Variants of an antibody Fv against a bacterial DUF4926 protein

The starting design was an antibody Fv that sat across the strands of a bacterial DUF4926 domain-containing protein and reached into the adjoining loops and a helix. Nothing was measured at the bench: all structures and effects on binding came from computation.

Target sequence: MIAELDRVIITTDISEYGLEQGDIGTVVLVHQGGKGYEVEFLTLNGETVAIVSLLAAQVRSIGNREIAHARVIN

Starting design: VH: EVQLVQSGAEVKKPGESLKISCKGSGYTFTKHYIGWVRQMPGKGLEWMGIINPKLGSTRYSPSFQGQVTISADKSITTAYLQWSSLKASDTAMYYCARFDFGRSYDYWGQGTLVTVSS VL: DIVMTQTPLSSPVTLGQPASISCRSSQSLENVLGYIGLSWLQQRPGQPPRLLIYDASTRFSGVPDRFSGSGAGTDFTLKISRVEAEDVGVYYCMQSRMFPFTFGGGTKVEIK

The two are predicted to dock like this:
């Protein structure tokens, strides 16, 4: 169950925000019992890139053997 | 009841620093973002930026990026807007407002008038 | 940036008559959850703005039912069915779909 402050990974590109599949965000609000989420995406230095309303299908939980790497946003 | 109470009016000279405050009460401070809005005399509203008090993350309007600093101290439920060096063109009314994802800017502070003159 | 174009700039109205204010966005304000990031604010003379309408058509708590919002996509309308003296002020639309959040230029409602 995805909850507030969980880190989530987008499962598809969200091109209007410059976000790509695999980008990591933080859930800031759970909509309608988990039908959707408000997700904040930050640069590594703490600047908010976007806050995006996403459907549950557009996010997933962090995988057991995943490690993070940096992507430069344009 | 939800209230945002801003610090009092300021009269400053160009080049001086200033930090104005917005104290939230009547709600869980870290559950909502706080935005800052400028209104120059006789003009409309301009969005300056927003802060997530929970994470400390900020986003600025391009027009204000590098011109002001938005911060918050969640232990005293207070958001801040600050200038390191004021200009006469900073003379305006400044509002804070609470952002809710379902209701947009639902509660507004009373405003802080900043007058910058030589 | 989403540009918000608000018309008219000024709306003088006889007491008890309707007023209608238009707001147009440069792109759709609806998100994937069906929420419309369009709100209407009222600023009475000498007062801070206050929220009237959010999600394009939902009245905020305590707002009289003479205020109604409508629209979808890029075209939105605020209506006051019967203008009262306390309705004098400047009305703004605002989008919260994407950063930076942006306001319309404002519409001054006044009694003639």

With each chain numbered sequentially, VH Tyr33, Asn52 and Ser57 converged to hydrogen-bond with target Glu40, while VH Thr58 and Arg59 held the backbone around target Thr48. VH Phe101 covered a largely hydrophobic patch of strand residues. In VL, CDR-L1 lay along target Ser53 to Leu55, and CDR-L3 spanned from target Ile51 to the helical Glu16 and Tyr17.

1. The first candidate carried VH p.Phe101Leu in CDR-H3, where the ring had rested against target Val28, Leu29, Glu38 and Ile51. Predicted affinity rose sharply, and this became the working design. Leucine kept all those partners except Ile51. Elsewhere, VH Thr58 gained a backbone hydrogen bond with target Gly46, and VL Phe99 reached target Ala50. The smaller side chain may have let the neighbouring loops settle closer.

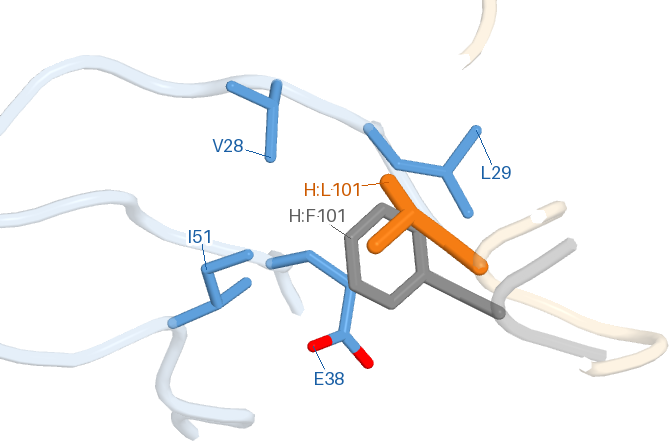
VH p.Phe101Leu, with the old side chain in gray, the new one in orange, and target Val28, Leu29, Glu38 and Ile51 in blue. Only one of the repeated predictions is pictured each time, with dashes for its possible hydrogen bonds; only those that persist from model to model count as bonds in the text.

2. VL p.Leu33Ser replaced a CDR-L1 leucine nestled among target His31, Gly36, Ser53 and Leu55. The edit was predicted to destabilize the complex severely and was dropped. No reliable pose emerged. A small polar serine probably could not replace the nonpolar surface that leucine had buried.

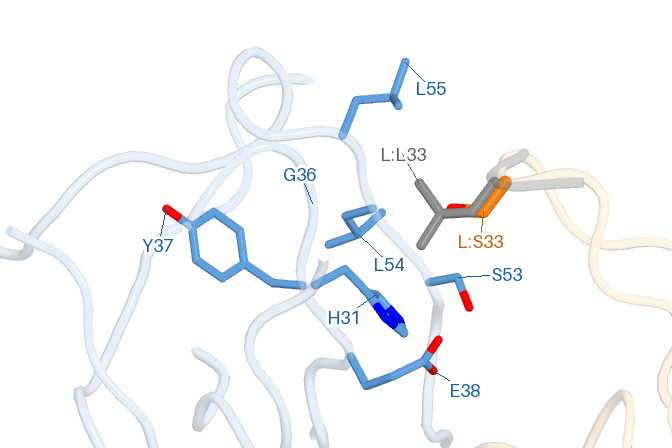
VL p.Leu33Ser beside target His31, Gly36 to Glu38, and Ser53 to Leu55.

3. VL p.Asn31Gln lengthened a CDR-L1 amide that lay against target Ser53 and hydrogen-bonded to it. Computed binding hardly moved, so asparagine stayed. Glutamine preserved the hydrogen bond. VL Tyr35 picked up target His31 and Gln32, VL Leu33 traded target His31 and Ser53 for Lys35, and VH Leu101 lost target Glu38. These gains and losses may have cancelled.

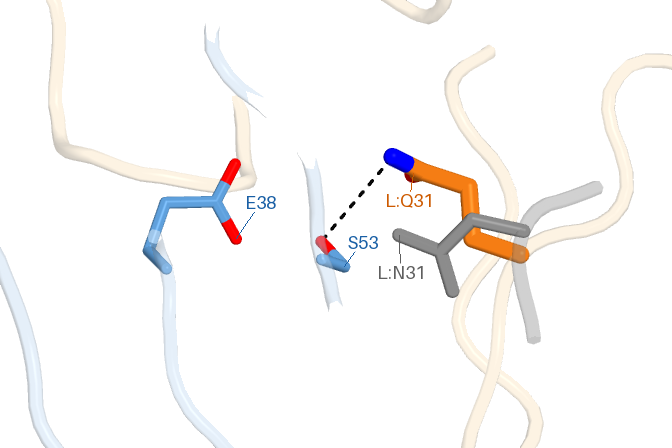
VL p.Asn31Gln with target Glu38 and Ser53.

4. This candidate combined VH p.Asn52Ser and VH p.Ser57Lys in CDR-H2. Both original residues hydrogen-bonded to target Glu40, and the serine also bonded to target Thr48 and touched Leu42. Computed binding went down steeply, and neither edit was kept. The Fv could not be placed with confidence. Serine may have fallen short of Glu40, or lysine may have crowded the site despite its complementary charge.

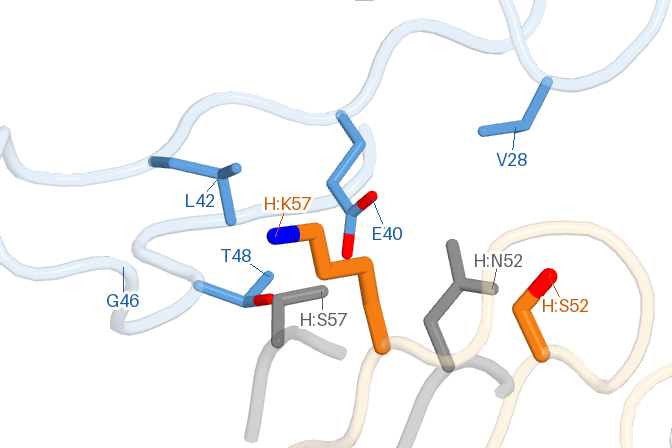
VH p.Asn52Ser and p.Ser57Lys near target Glu40, Leu42 and Thr48.

5. VH p.Leu101Phe restored the ring where leucine contacted target Val28, Leu29 and Glu38, while VL p.Thr58Ser changed a CDR-L2 residue with no persistent target contact. The pair was computed to be unfavorable and was set aside. Phenylalanine regained target Ile51 and VL Tyr35 met target His31, but VL Phe99 lost target Ala50. VL Ser58 remained unengaged. Given the first candidate, the ring was the likelier cause.

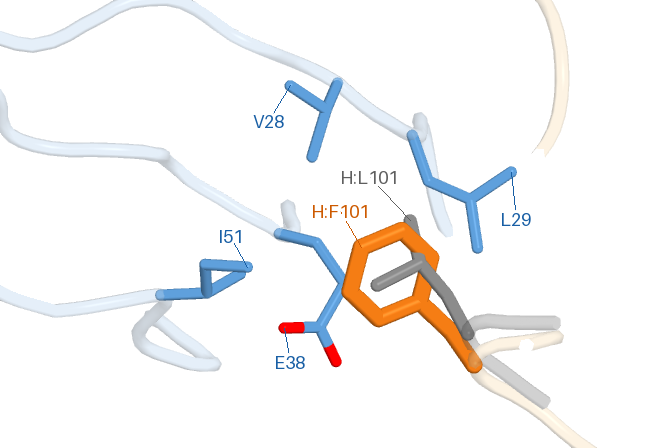
VH p.Leu101Phe among target Val28, Leu29, Glu38 and Ile51.

6. In CDR-H2, VH p.Lys54Val removed a lysine lying against target Leu5, and VH p.Ser57Asn changed the serine engaging target Glu40, Leu42 and Thr48. Predicted affinity was essentially unchanged, and the working design stood. Asparagine reproduced the serine's contacts, suggesting that another compact hydrogen-bonding group could fit. Valine let go of Leu5, and contacts with target Thr26, Glu38 and Gly46 lapsed, while VH Thr58 added a hydrogen bond to target Thr48.

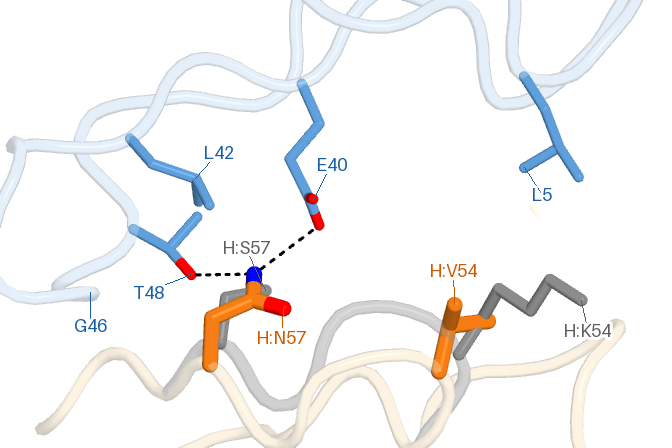
VH p.Lys54Val and p.Ser57Asn with target Leu5, Glu40, Leu42 and Thr48.

7. VH p.Lys54Glu reversed the charge beside target Leu5, and VL p.Tyr35His altered a CDR-L1 residue without a consistent target partner. Together they were predicted to strengthen binding, and both entered the working design. Glutamate still leaned on Leu5, and histidine only grazed target His31. The contacts did not explain the gain, and neither edit was tested alone.

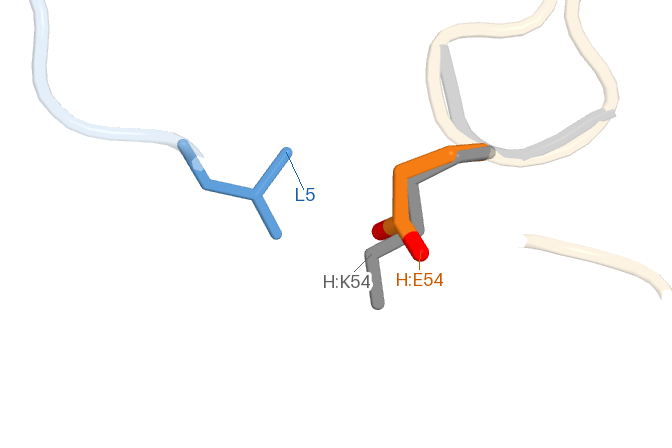
VH p.Lys54Glu next to target Leu5.

8. VL p.Phe99Arg replaced the CDR-L3 ring covering target Thr48, Ala50 and Ile51. Predicted affinity fell drastically, so phenylalanine was retained. There was no dependable pose to inspect, but burying a charge against this mostly nonpolar patch would probably have been costly.

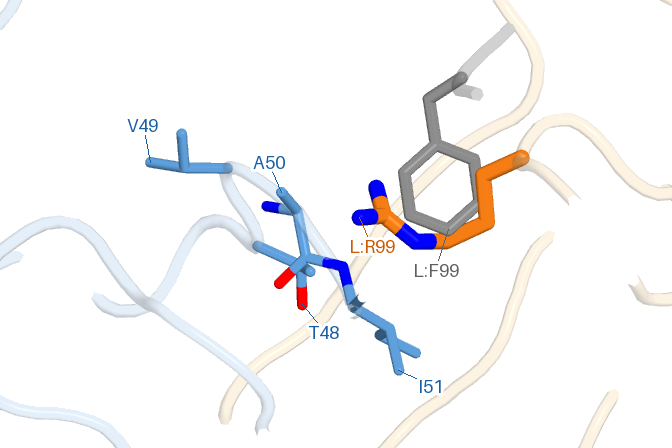
VL p.Phe99Arg alongside target Thr48 to Ile51.

9. VH p.Leu55Ile moved the branch point of a CDR-H2 side chain resting on target Thr26. This was predicted to weaken binding and was not carried forward. Isoleucine lost Thr26 and merely brushed target Glu40 and Leu42. With hydrophobicity so similar, shape was the likely difference.

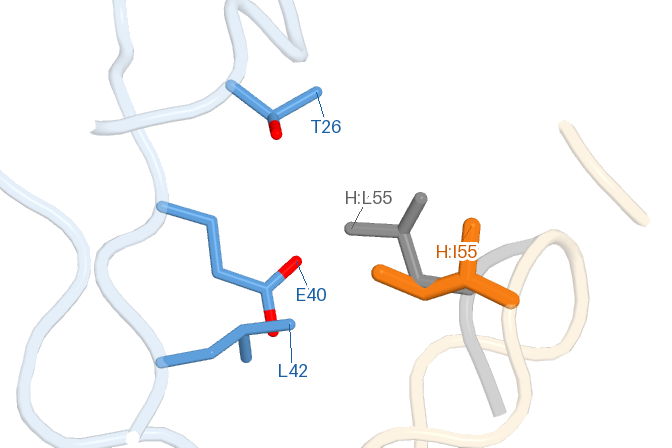
VH p.Leu55Ile with target Thr26, Glu40 and Leu42.

10. VH p.Gly102Ile added a side chain at a CDR-H3 position with no lasting target contact, while VL p.Phe99Leu trimmed the residue over target Thr48, Ala50 and Ile51. Computed binding went up, and the working design took both edits. VH Ile102 reached target Leu29, VL Leu99 kept target Thr48 and Ile51, and VH Ser57 recovered a contact with target Leu42. Extra hydrophobic burial at Leu29 was a plausible contributor, though the edits' effects could not be separated.

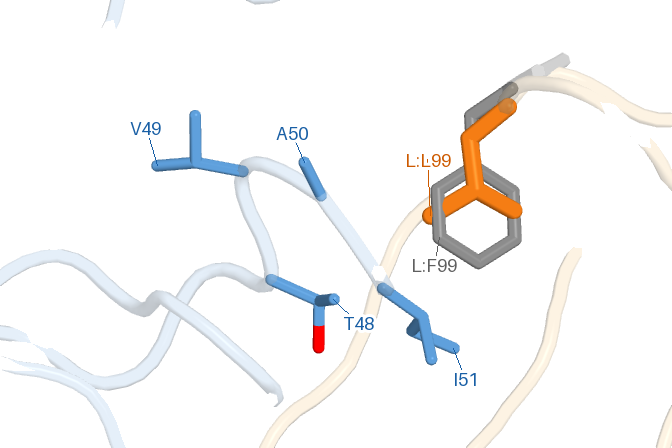
VL p.Phe99Leu against target Thr48 to Ile51.

11. VH p.Lys31Gln neutralized the CDR-H1 lysine that formed a salt bridge with target Glu4. The edit was computed to be roughly neutral, and lysine remained. Glutamine found no regular partner, so the bridge apparently contributed little, as is common for ion pairs exposed to water.

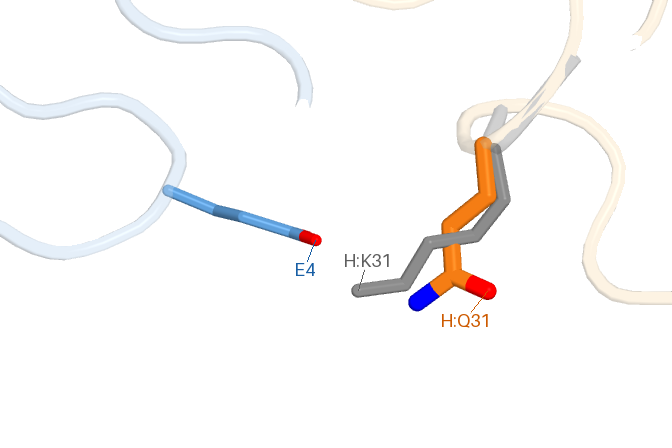
VH p.Lys31Gln near target Glu4.

12. VH p.Tyr33Asp replaced the CDR-H1 tyrosine that hydrogen-bonded to target Glu40 and pressed against both Glu40 and Ile51. It was computed to be highly unfavorable and was discarded. The Fv adopted a different pose, with aspartate hydrogen-bonding to target His31. Losing the ring and bringing a negative charge toward Glu40 probably both undermined the earlier arrangement.

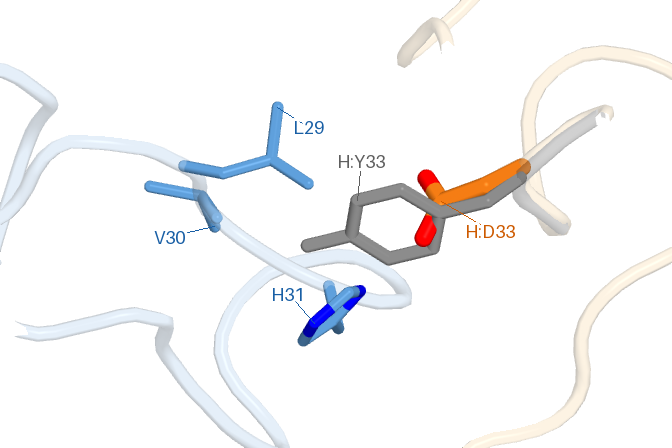
VH p.Tyr33Asp with target Leu29, Val30 and His31, the working design superposed on the candidate's pose.

13. VH p.Ser57Gln and VH p.Thr58Ser changed neighbours in CDR-H2. The serine had engaged target Glu40, Leu42 and Thr48, and the threonine had paired its backbone with target Gly46 and Thr48. The combination was predicted to weaken binding greatly, leaving the working design unchanged. No convincing pose was found. Since serine could in principle make the same backbone bonds, glutamine's length was the stronger suspect.

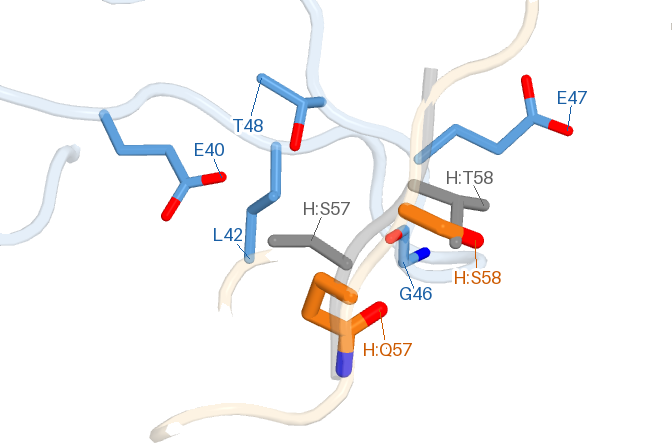
VH p.Ser57Gln and p.Thr58Ser beside target Glu40, Leu42 and Gly46 to Thr48.

14. VH p.Ser57Leu, on its own, removed the hydroxyl from the residue hydrogen-bonded to target Glu40 and Thr48. Predicted affinity fell a long way, and serine was kept. The candidate's placement was uncertain. Leucine's side chain, bulky and unable to hydrogen-bond, presumably suited this site poorly, in keeping with asparagine being the only replacement tolerated.

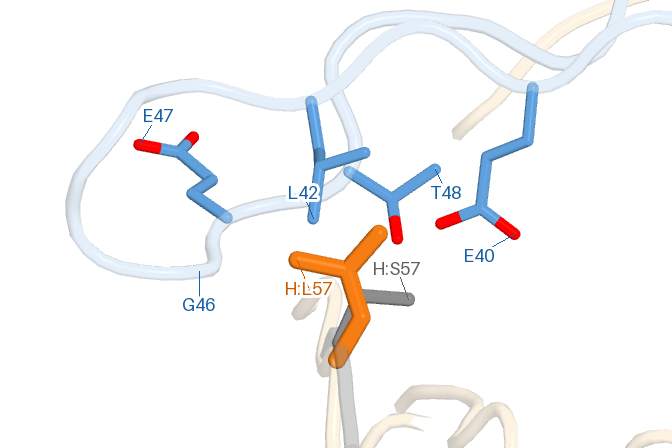
VH p.Ser57Leu overlaid on the working design's pose, with target Glu40, Leu42 and Gly46 to Thr48.

15. VL p.Arg97Lys and VL p.Met98Gly altered CDR-L3 where it met the helix. Arginine had formed a salt bridge with target Glu16 and hydrogen bonds with Tyr17, which methionine also touched. Computed binding held about level, and neither edit was adopted. Lysine kept the bridge and the backbone hydrogen bond, glycine lost Tyr17, and VH Arg59 gained a salt bridge with target Glu47. Either the lost contacts mattered little or the new bridge offset them.

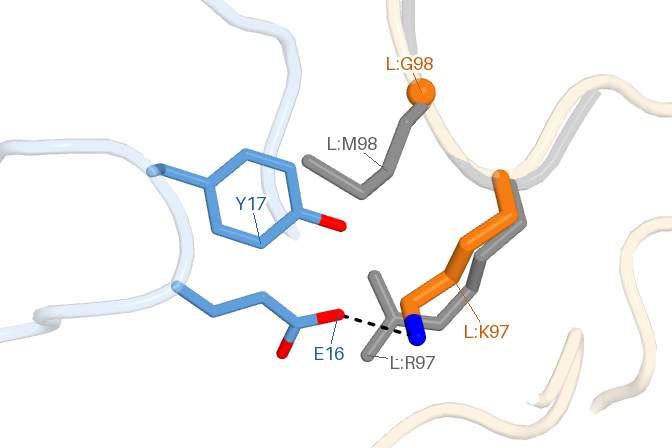
VL p.Arg97Lys and p.Met98Gly with target Glu16 and Tyr17.

The best design overall was candidate 10, carrying VH p.Lys54Glu, p.Phe101Leu and p.Gly102Ile with VL p.Tyr35His and p.Phe99Leu. Its interface was modelled with confidence, and its predicted binding was far stronger than that of the start.

Final design: VH: EVQLVQSGAEVKKPGESLKISCKGSGYTFTKHYIGWVRQMPGKGLEWMGIINPELGSTRYSPSFQGQVTISADKSITTAYLQWSSLKASDTAMYYCARFDLIRSYDYWGQGTLVTVSS VL: DIVMTQTPLSSPVTLGQPASISCRSSQSLENVLGHIGLSWLQQRPGQPPRLLIYDASTRFSGVPDRFSGSGAGTDFTLKISRVEAEDVGVYYCMQSRMLPFTFGGGTKVEIK

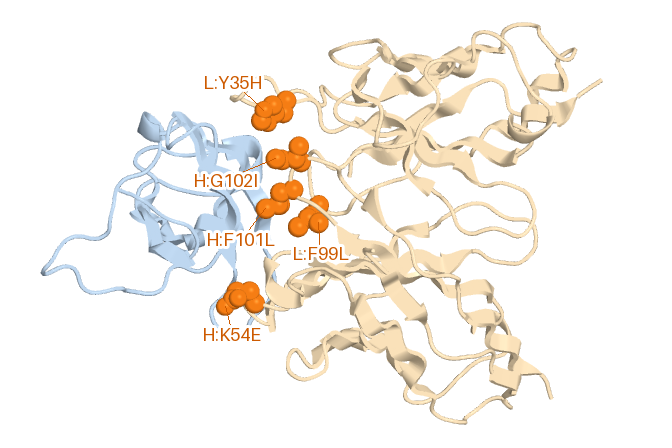
The final complex, with the target in pale blue, the binder in pale orange, and side chains that differ from the start as orange spheres.

The predictions favored a polar cluster around target Glu40, made of VH Tyr33, Asn52 and a compact hydrogen-bonding residue at VH 57, next to backbone pairing between VH Thr58 and the target's Gly46 to Thr48 loop. Around it they favored well-fitted hydrophobic side chains: leucine at VH 55, VH 101 and VL 33, and leucine at VL 99 together with isoleucine at VH 102. VH Glu54 and VL His35 were favored as a pair, while VH 31 and VL 31, 97 and 98 tolerated the changes tried. They argued against long or bulky residues at VH 57, isoleucine at VH 55, phenylalanine at VH 101, an acid at VH 33, and polar or charged replacements at VL 33 and VL 99.